A binder for this site on dihydrodipicolinate reductase from Alphaproteobacteria has to cover nonpolar side chains on a set of strands while satisfying the aspartates, lysines and exposed backbone groups around them. Here a 94-residue minibinder was varied by scripted swaps. All structures, and all judgements of whether binding rose, fell or held, were computed rather than measured.

Target sequence: MKHLAWPVIWSMFFLPSVVTSAPSGGMTEAQLTDLLKNGATLQLGGEGQGYSGSLKLNKNGKGNGKAKTVDGTEISLKGTWSIKGDQFCRKWKGIDGGNEVCETWVLTSPRSVDVYKGDQKIGVNSW

Starting binder: SEVEEAIDRLFGNATIGEAISRIKEFEEAAEALSKYLTKYSIKLAAAIKLLREAREALEKDPGKYDEAIRKVERFFRKFLEIFRLVLAYVQSQQ

The predicted pose of the binder on its target:
């Protein structure tokens, strides 16, 4: 039983990737730098996202925060961030396998963004 | 429900040591998978935390078996939700 279920679960997550382009109109390096150069406190997710939380980005490149899923499970966010070209890059302990993820931020209002990895929307940040 | 049946089949006759080992297997697999599913990073991190807490509770106190299994049940409910979202995404690419 467990052998059959295990291979099926793995194979579903290794389907070939569809190559698509990142959304146009993301924040530039200059815009990201202006927003984040002195640090920031971000609100993460919210209604319709399945989670909410907050994240403090320190100007020294460290970050910490918390997020909570709708069933009340809370996770800690801790690690590092940087701006690399027109992308916000971050590495949170115990998230995404500990890998760095670089994001394109697309303004949806003066104080909120949709967050993309490639063409895939992965979240919402606001301040 | 399907999750309750799966839990019974996986853990109904398990010893405490077997339960700990099975929880650890799911924990390791979910951690390995999380780097490929960045869209669901927060949800996956939350699900993995439930497994870790269940395993740690059993390692510390076998009398917390029911508490641990309830956390494993919550993991499966979260994981199935993510699975449904992944399937919907894959189907939308056809």
């Amino acid at each position: 039983m467990k052998h059959l279920a295990w291979p099926v679960i793995w194979s579903m997550f290794f389907l070939p990737s569809v190559v698509t382009s990142a959304p146009s109109g993301g924040m530039t390096e200059a815009q990201l730098t202006d927003l984040l150069k002195n640090g920031a406190t971000l609100q993460l997710g919210g209604e319709g996202q399945g989670y909410s939380g907050s994240l403090k980005l320190n100007k020294n490149g460290k970050g910490n925060g918390k997020a909570k899923t709708v069933d009340g499970t809370e996770i800690s966010l801790k690690g590092t961030w940087s701006i690399k070209g027109d992308q916000f890059c971050r590495k949170w302990k115990g998230i995404d396998g500990g890998n760095e993820v670089c994001e394109t931020w697309v303004l949806t209002s003066p104080r909120s963004v949709d967050v993309y990895k490639g063409d895939q929307k992965i979240g919402v940040n606001s301040w | 429900s399907e999750v309750e049946e799966a839990i019974d089949r996986l853990f109904g006759n398990a010893t405490i040591g077997e339960a700990i080992s099975r929880i650890k297997e799911f924990e390791e697999a979910a951690e390995a998978l999380s780097k490929y599913l960045t869209k669901y990073s927060i949800k996956l991190a939350a699900a993995i935390k439930l497994l870790r807490e269940a395993r740690e509770a059993l390692e510390k106190d076998p009398g917390k078996y029911d508490e641990a299994i309830r956390k494993v049940e919550r993991f499966f409910r979260k994981f199935l939700e993510i699975f449904r979202l992944v399937l919907a995404y894959v189907q939308s690419q056809q």

In the starting model, binder helix 3 and the preceding loop lay against the target strands, and helix 4 reached target D71. Other binder residues met the hydrophobic N-terminal segment around target W6, I9 and F13.

## Mutant 1: K39P

K39P was flagged as much tighter than the starting design in the prediction. In the loop before helix 3, proline kept lysine's packing against target Q120 and I122 but lost its hydrogen bond to the target K121 backbone. Binder Y40 and Y89 gained hydrogen bonds to target Q120 and D119, respectively, and binder L50 reached target T73. Proline may have helped by stiffening the loop. This mutant became the current lead.

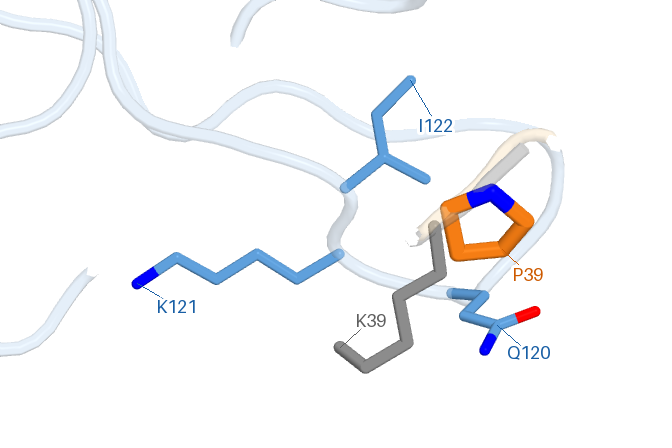
K39P beside target Q120, K121 and I122, with the old side chain in gray, the new one in orange and target residues in blue. These views use one predicted model apiece and draw its polar contacts as dashes; some don't hold up in repeat predictions, and the text doesn't count them.

## Mutant 2: T38S

The T38S mutant was predicted to lose much of its affinity. Threonine in this binder loop had rested against target D96, V101 and K117, whereas serine yielded no reliable placement. Serine retains the hydroxyl, so the missing methyl group probably mattered.

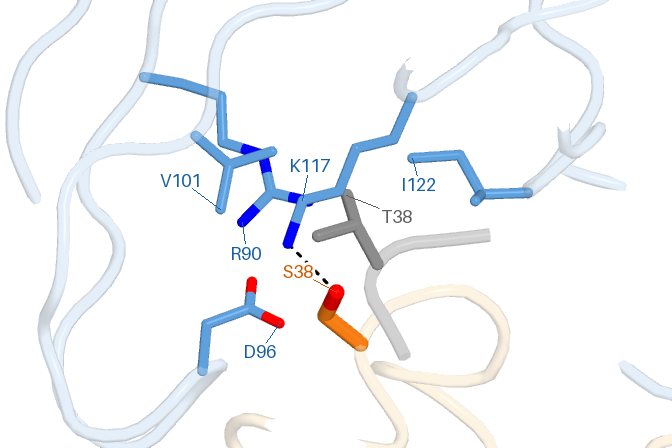
T38S with target D96, V101, K117 and I122.

## Mutant 3: Y89S

Built from the current lead, Y89S was modelled as a far weaker binder. The helix 5 tyrosine had hydrogen-bonded to target D119 and leaned on target Q120. Serine only grazed the latter, presumably being too short to span the gap.

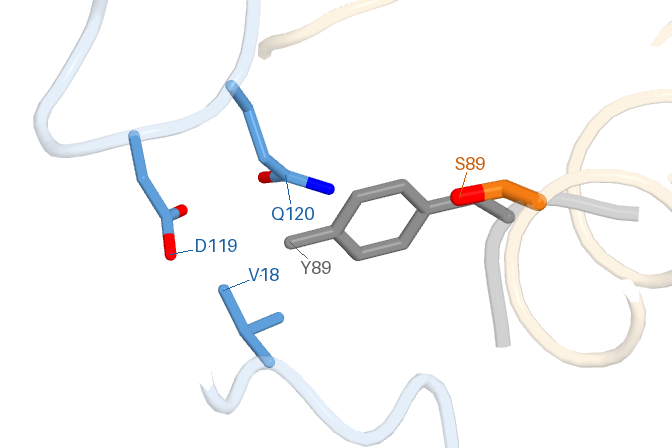
Y89S with target V18, D119 and Q120.

## Mutant 4: T38D

For T38D, the predicted call was greatly reduced binding. Threonine's contacts with target D96, V101 and K117 again gave way to an uncertain complex. A carboxylate would plausibly be repelled by target D96 and poorly suited to the nonpolar valine.

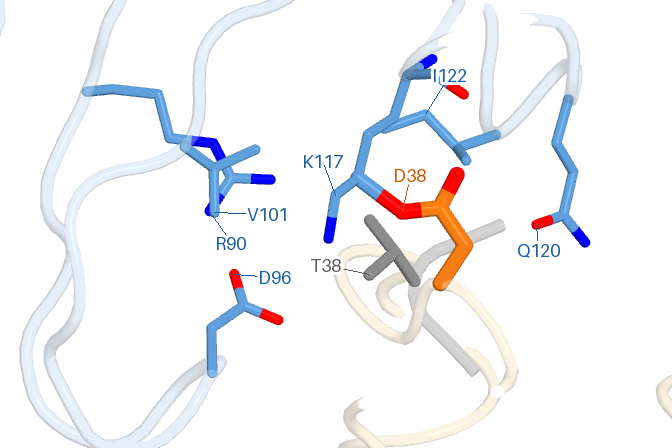
T38D with target R90, D96, V101 and K117.

## Mutant 5: F79N

F79N was flagged by the calculation as far tighter than the current lead. In the loop after helix 4, phenylalanine had touched target I9; asparagine instead hydrogen-bonded to target D71, and the binder shifted. Binder F75 and K78 settled against that aspartate and binder T38 against target I122, while losses included binder R74's salt bridge to target D71. The amide may have anchored the new arrangement. The swap was carried forward with K39P.

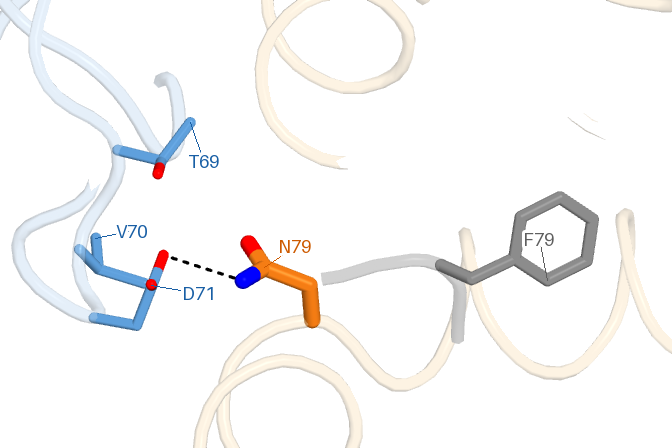
F79N with target T69, V70 and D71, the old binder overlaid on the new pose.

## Mutant 6: F75N/K78E

The F75N/K78E mutant was expected to suffer a large loss of affinity. Both helix 4 residues had lain against target D71. Asparagine made no lasting contact, glutamate put a negative charge near the aspartate, and the binder moved. Lost packing and repulsion were both plausible causes, but could not be separated.

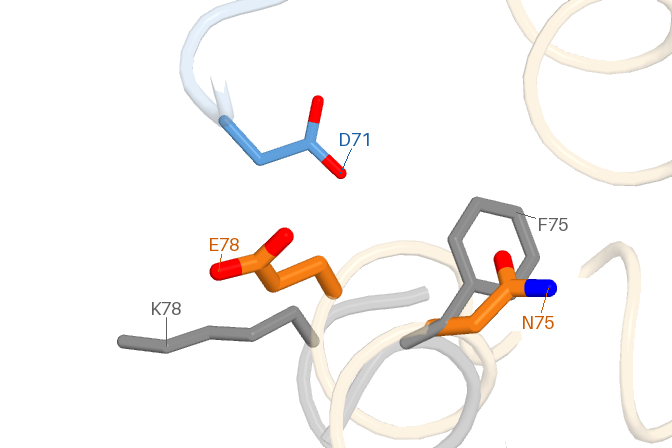
F75N/K78E with target D71, the old binder overlaid on the new pose.

## Mutant 7: A6E

Derived from the current lead, A6E was computed to bind about as strongly. Neither residue at this helix 1 position engaged the target consistently, which probably explained the tolerance. The swap was not retained.

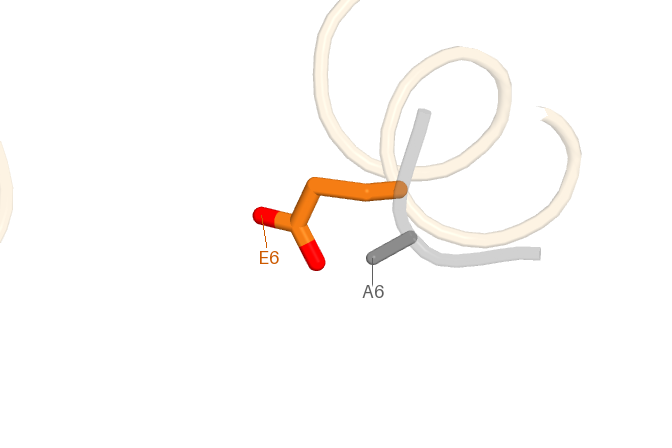
A6E, the old binder overlaid on the new pose, with no target residue near enough to draw.

## Mutant 8: A46T/F75M

The prediction for A46T/F75M was sharply reduced binding. Binder A46 in helix 3 had fitted against target T69 and T73, and binder F75 against target D71, but the mutant could not be placed reliably. Branched threonine may have crowded the interface, or flexible methionine may have replaced the ring poorly; neither was tried alone.

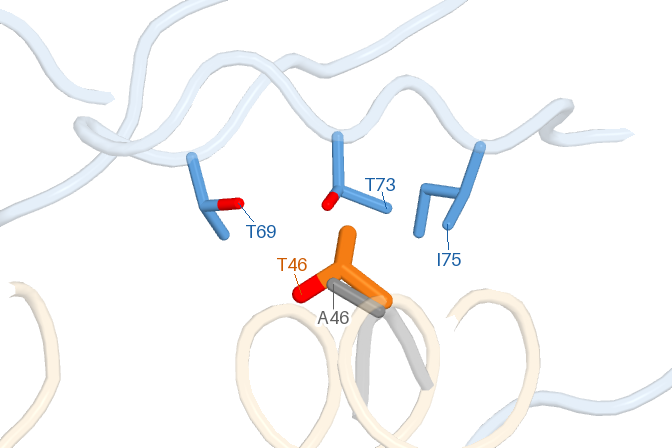
A46T with target T69, T73 and I75, the mutant overlaid on the earlier pose.

## Mutant 9: I42M

I42M was flagged as looser than the current lead in the model. In helix 3, methionine preserved isoleucine's contacts with target Y51 and I75 but exchanged target A67 for L77. Both side chains are hydrophobic, suggesting that this patch preferred the compact, branched shape.

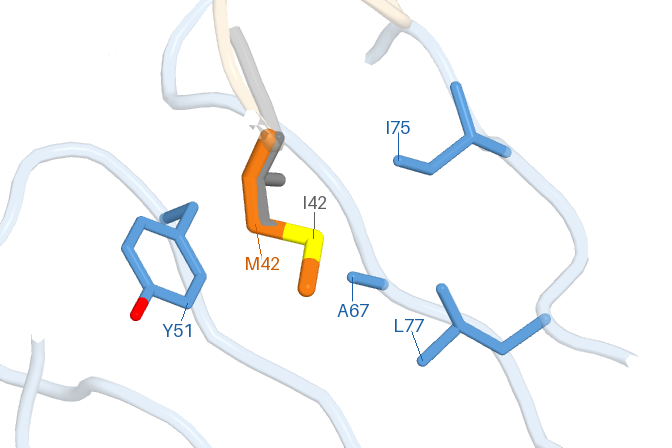
I42M with target Y51, A67, I75 and L77.

## Mutant 10: I20R/K43H

The I20R/K43H mutant was predicted to gain affinity. Binder position 20 in helix 2 had no persistent contact before or after. In helix 3, lysine had touched only target G50, whereas histidine also hydrogen-bonded to that residue's backbone and lay against target Y51 and T69. Binder S34 gained a hydrogen bond to the target G97 backbone, and binder F75 reached target T69. Histidine's polar ring was a plausible contributor, although neither swap was isolated. Both entered the current lead.

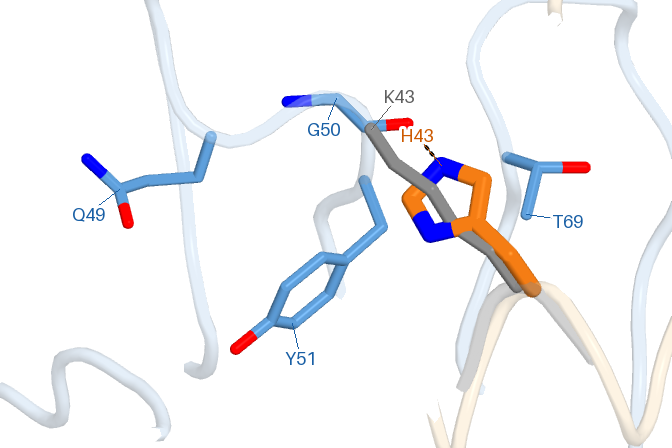
K43H with target Q49, G50, Y51 and T69.

## Mutant 11: L37Q/V72A

Built from that lead, L37Q/V72A was modelled as much the weaker binder. Glutamine at loop position 37 reached target K117, where leucine had lacked a steady partner; position 72 in helix 4 stayed out of the interface. The pose changed, and binder T38 lost its packing with target V101 and its hydrogen bond to target K117. The smaller alanine might also have loosened the binder's own fold.

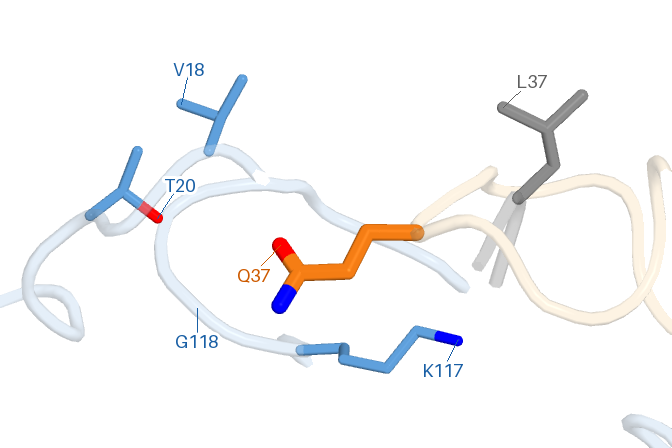
L37Q with target V18, T20, K117 and G118, the old binder overlaid on the new pose.

## Mutant 12: N79F

For the reversion N79F, the predicted call was a steep fall in binding. The hydrogen bond to target D71 vanished, and phenylalanine found no stable partner. The binder shifted, bringing its F26 and L33 onto target W6 and F13 and breaking the hydrogen bond from binder H43 to target G50. This supported an anchoring role for asparagine.

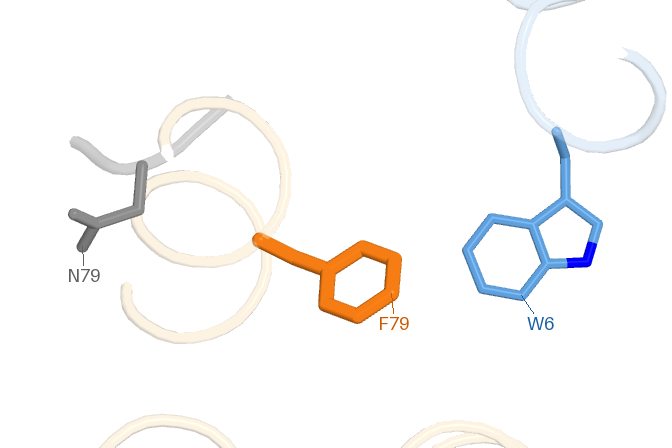
N79F with target W6, the old binder overlaid on the new pose.

## Mutant 13: I16P/L37Q

I16P/L37Q was flagged as roughly indistinguishable from the current lead in predicted binding. Position 16 in helix 2 had no regular contact either way. Binder Q37 again met target K117, and binder T38 lost its hold on target V101 and K117. Those losses alone therefore did not explain mutant 11, where suspicion fell on V72A or the combination, unless I16P compensated here. Neither swap was kept.

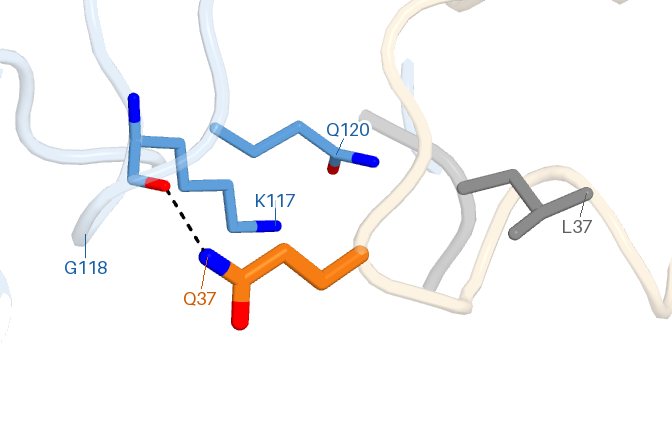
L37Q with target K117, G118 and Q120, the old binder overlaid on the new pose.

## Mutant 14: K49Y/K78R

The K49Y/K78R mutant was expected to lose affinity. Binder K49 in helix 3 had hydrogen-bonded to the target E74 backbone, but tyrosine merely brushed target T73 and E74, and binder A45 parted from target I75. Arginine at position 78 preserved the contact with target D71. The contacts pointed toward K49Y without establishing it as the cause.

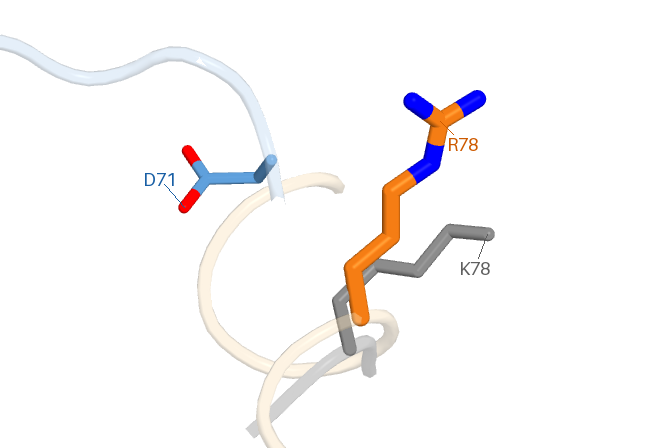
K78R with target D71, the old binder overlaid on the new pose.

## Mutant 15: E25T

Made from the current lead, E25T was computed to be neither appreciably stronger nor weaker. This helix 2 position lacked steady target contacts with either residue, so its charge seemed dispensable. The lead was unchanged.

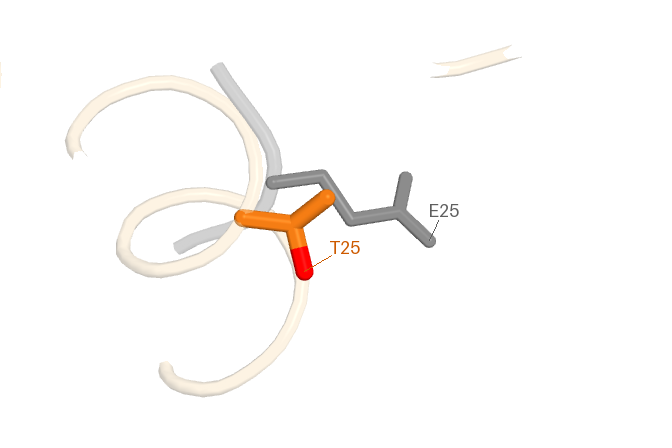
E25T, with no target residue near enough to draw.

## Mutant 16: N79L

The prediction for N79L was greatly diminished binding. Leucine resembles asparagine in size, but its side chain cannot hydrogen-bond to target D71, and it touched target I9 instead. In the altered pose, binder F26 and L33 met the target's N-terminal segment, while binder H43 lost its hydrogen bond to target G50. The added hydrophobic contacts apparently did not repay the polar ones lost.

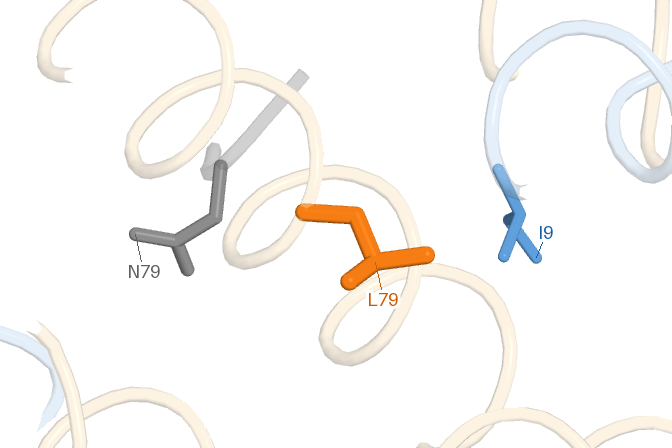
N79L with target I9, the old binder overlaid on the new pose.

## Mutant 17: D66E

D66E was flagged as about equal to the current lead in computed affinity. The swap lengthened an acidic side chain in helix 4 that had no sustained target contact in either form. It was not carried forward.

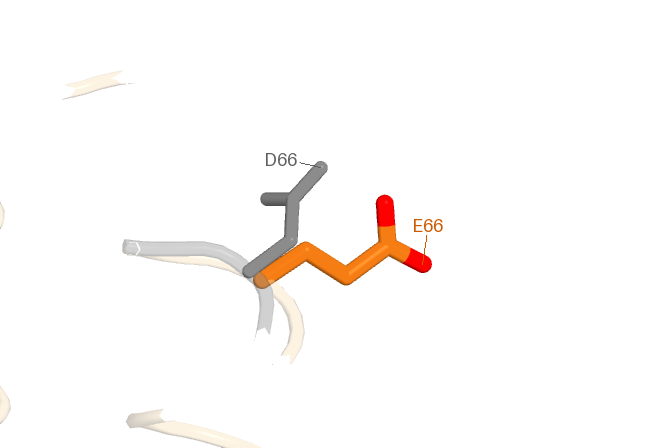
D66E, with no target residue near enough to draw.

## Mutant 18: I69V/N79L

The I69V/N79L mutant was predicted to lose a great deal of affinity. Position 69 in helix 4 remained outside the interface, while binder L79 traded the hydrogen bond to target D71 for packing against target I9 and F13. The binder moved again, and its H43 lost the hydrogen bond to target G50. N79L had behaved similarly alone and was probably sufficient to explain the decline.

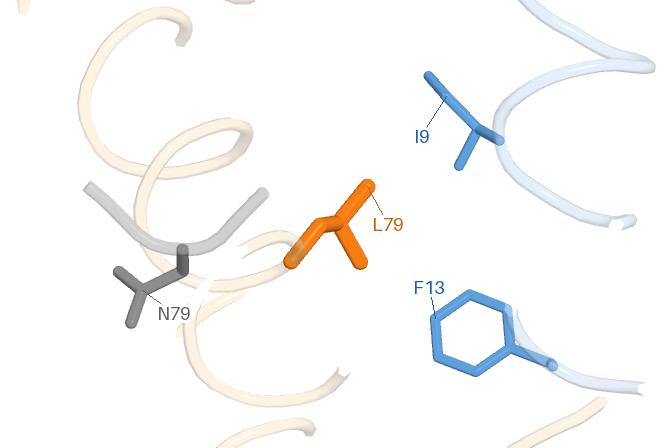
N79L with target I9 and F13, the old binder overlaid on the new pose.

## What the predictions favored

The best design was mutant 10, carrying I20R/K39P/K43H/F79N. It was predicted to bind far better than the start, through a confidently modelled interface.

Final binder: SEVEEAIDRLFGNATIGEARSRIKEFEEAAEALSKYLTPYSIHLAAAIKLLREAREALEKDPGKYDEAIRKVERFFRKNLEIFRLVLAYVQSQQ

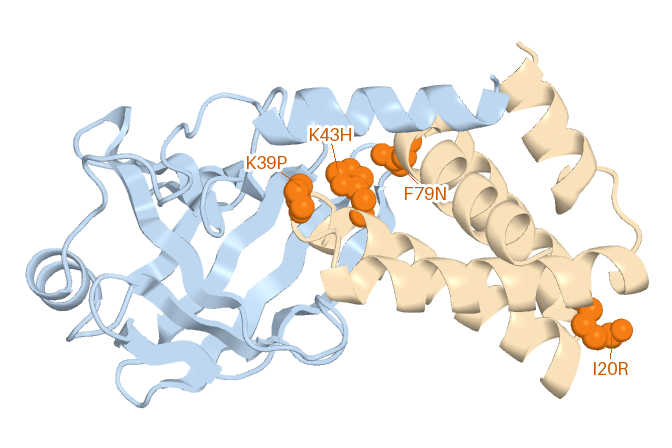
The final complex, with the target in pale blue, the binder in pale orange and side chains that differ from the start as orange spheres.

In the binder loop before helix 3, the predictions favored threonine at 38, against target V101, K117 and I122, followed by proline at 39. Along helix 3 they favored branched, hydrophobic I42 on target Y51, A67 and I75. Less certainly, since these came from paired swaps, they favored a hydrogen-bonding ring at 43, a small residue at 46 and lysine at 49. Around target D71, the clearest preference was for the amide of binder N79, accompanied by aromatic F75 and positive K78. Tyrosine at binder position 89 was preferred to serine early on, although it lay outside the final interface.

The predictions disfavored serine or aspartate at 38, methionine at 42 and, probably, negative charge facing target D71. Most consistently, they disfavored hydrophobic residues at 79, which gave up the hydrogen bond to target D71 and appeared to draw the binder toward the target's N-terminal segment.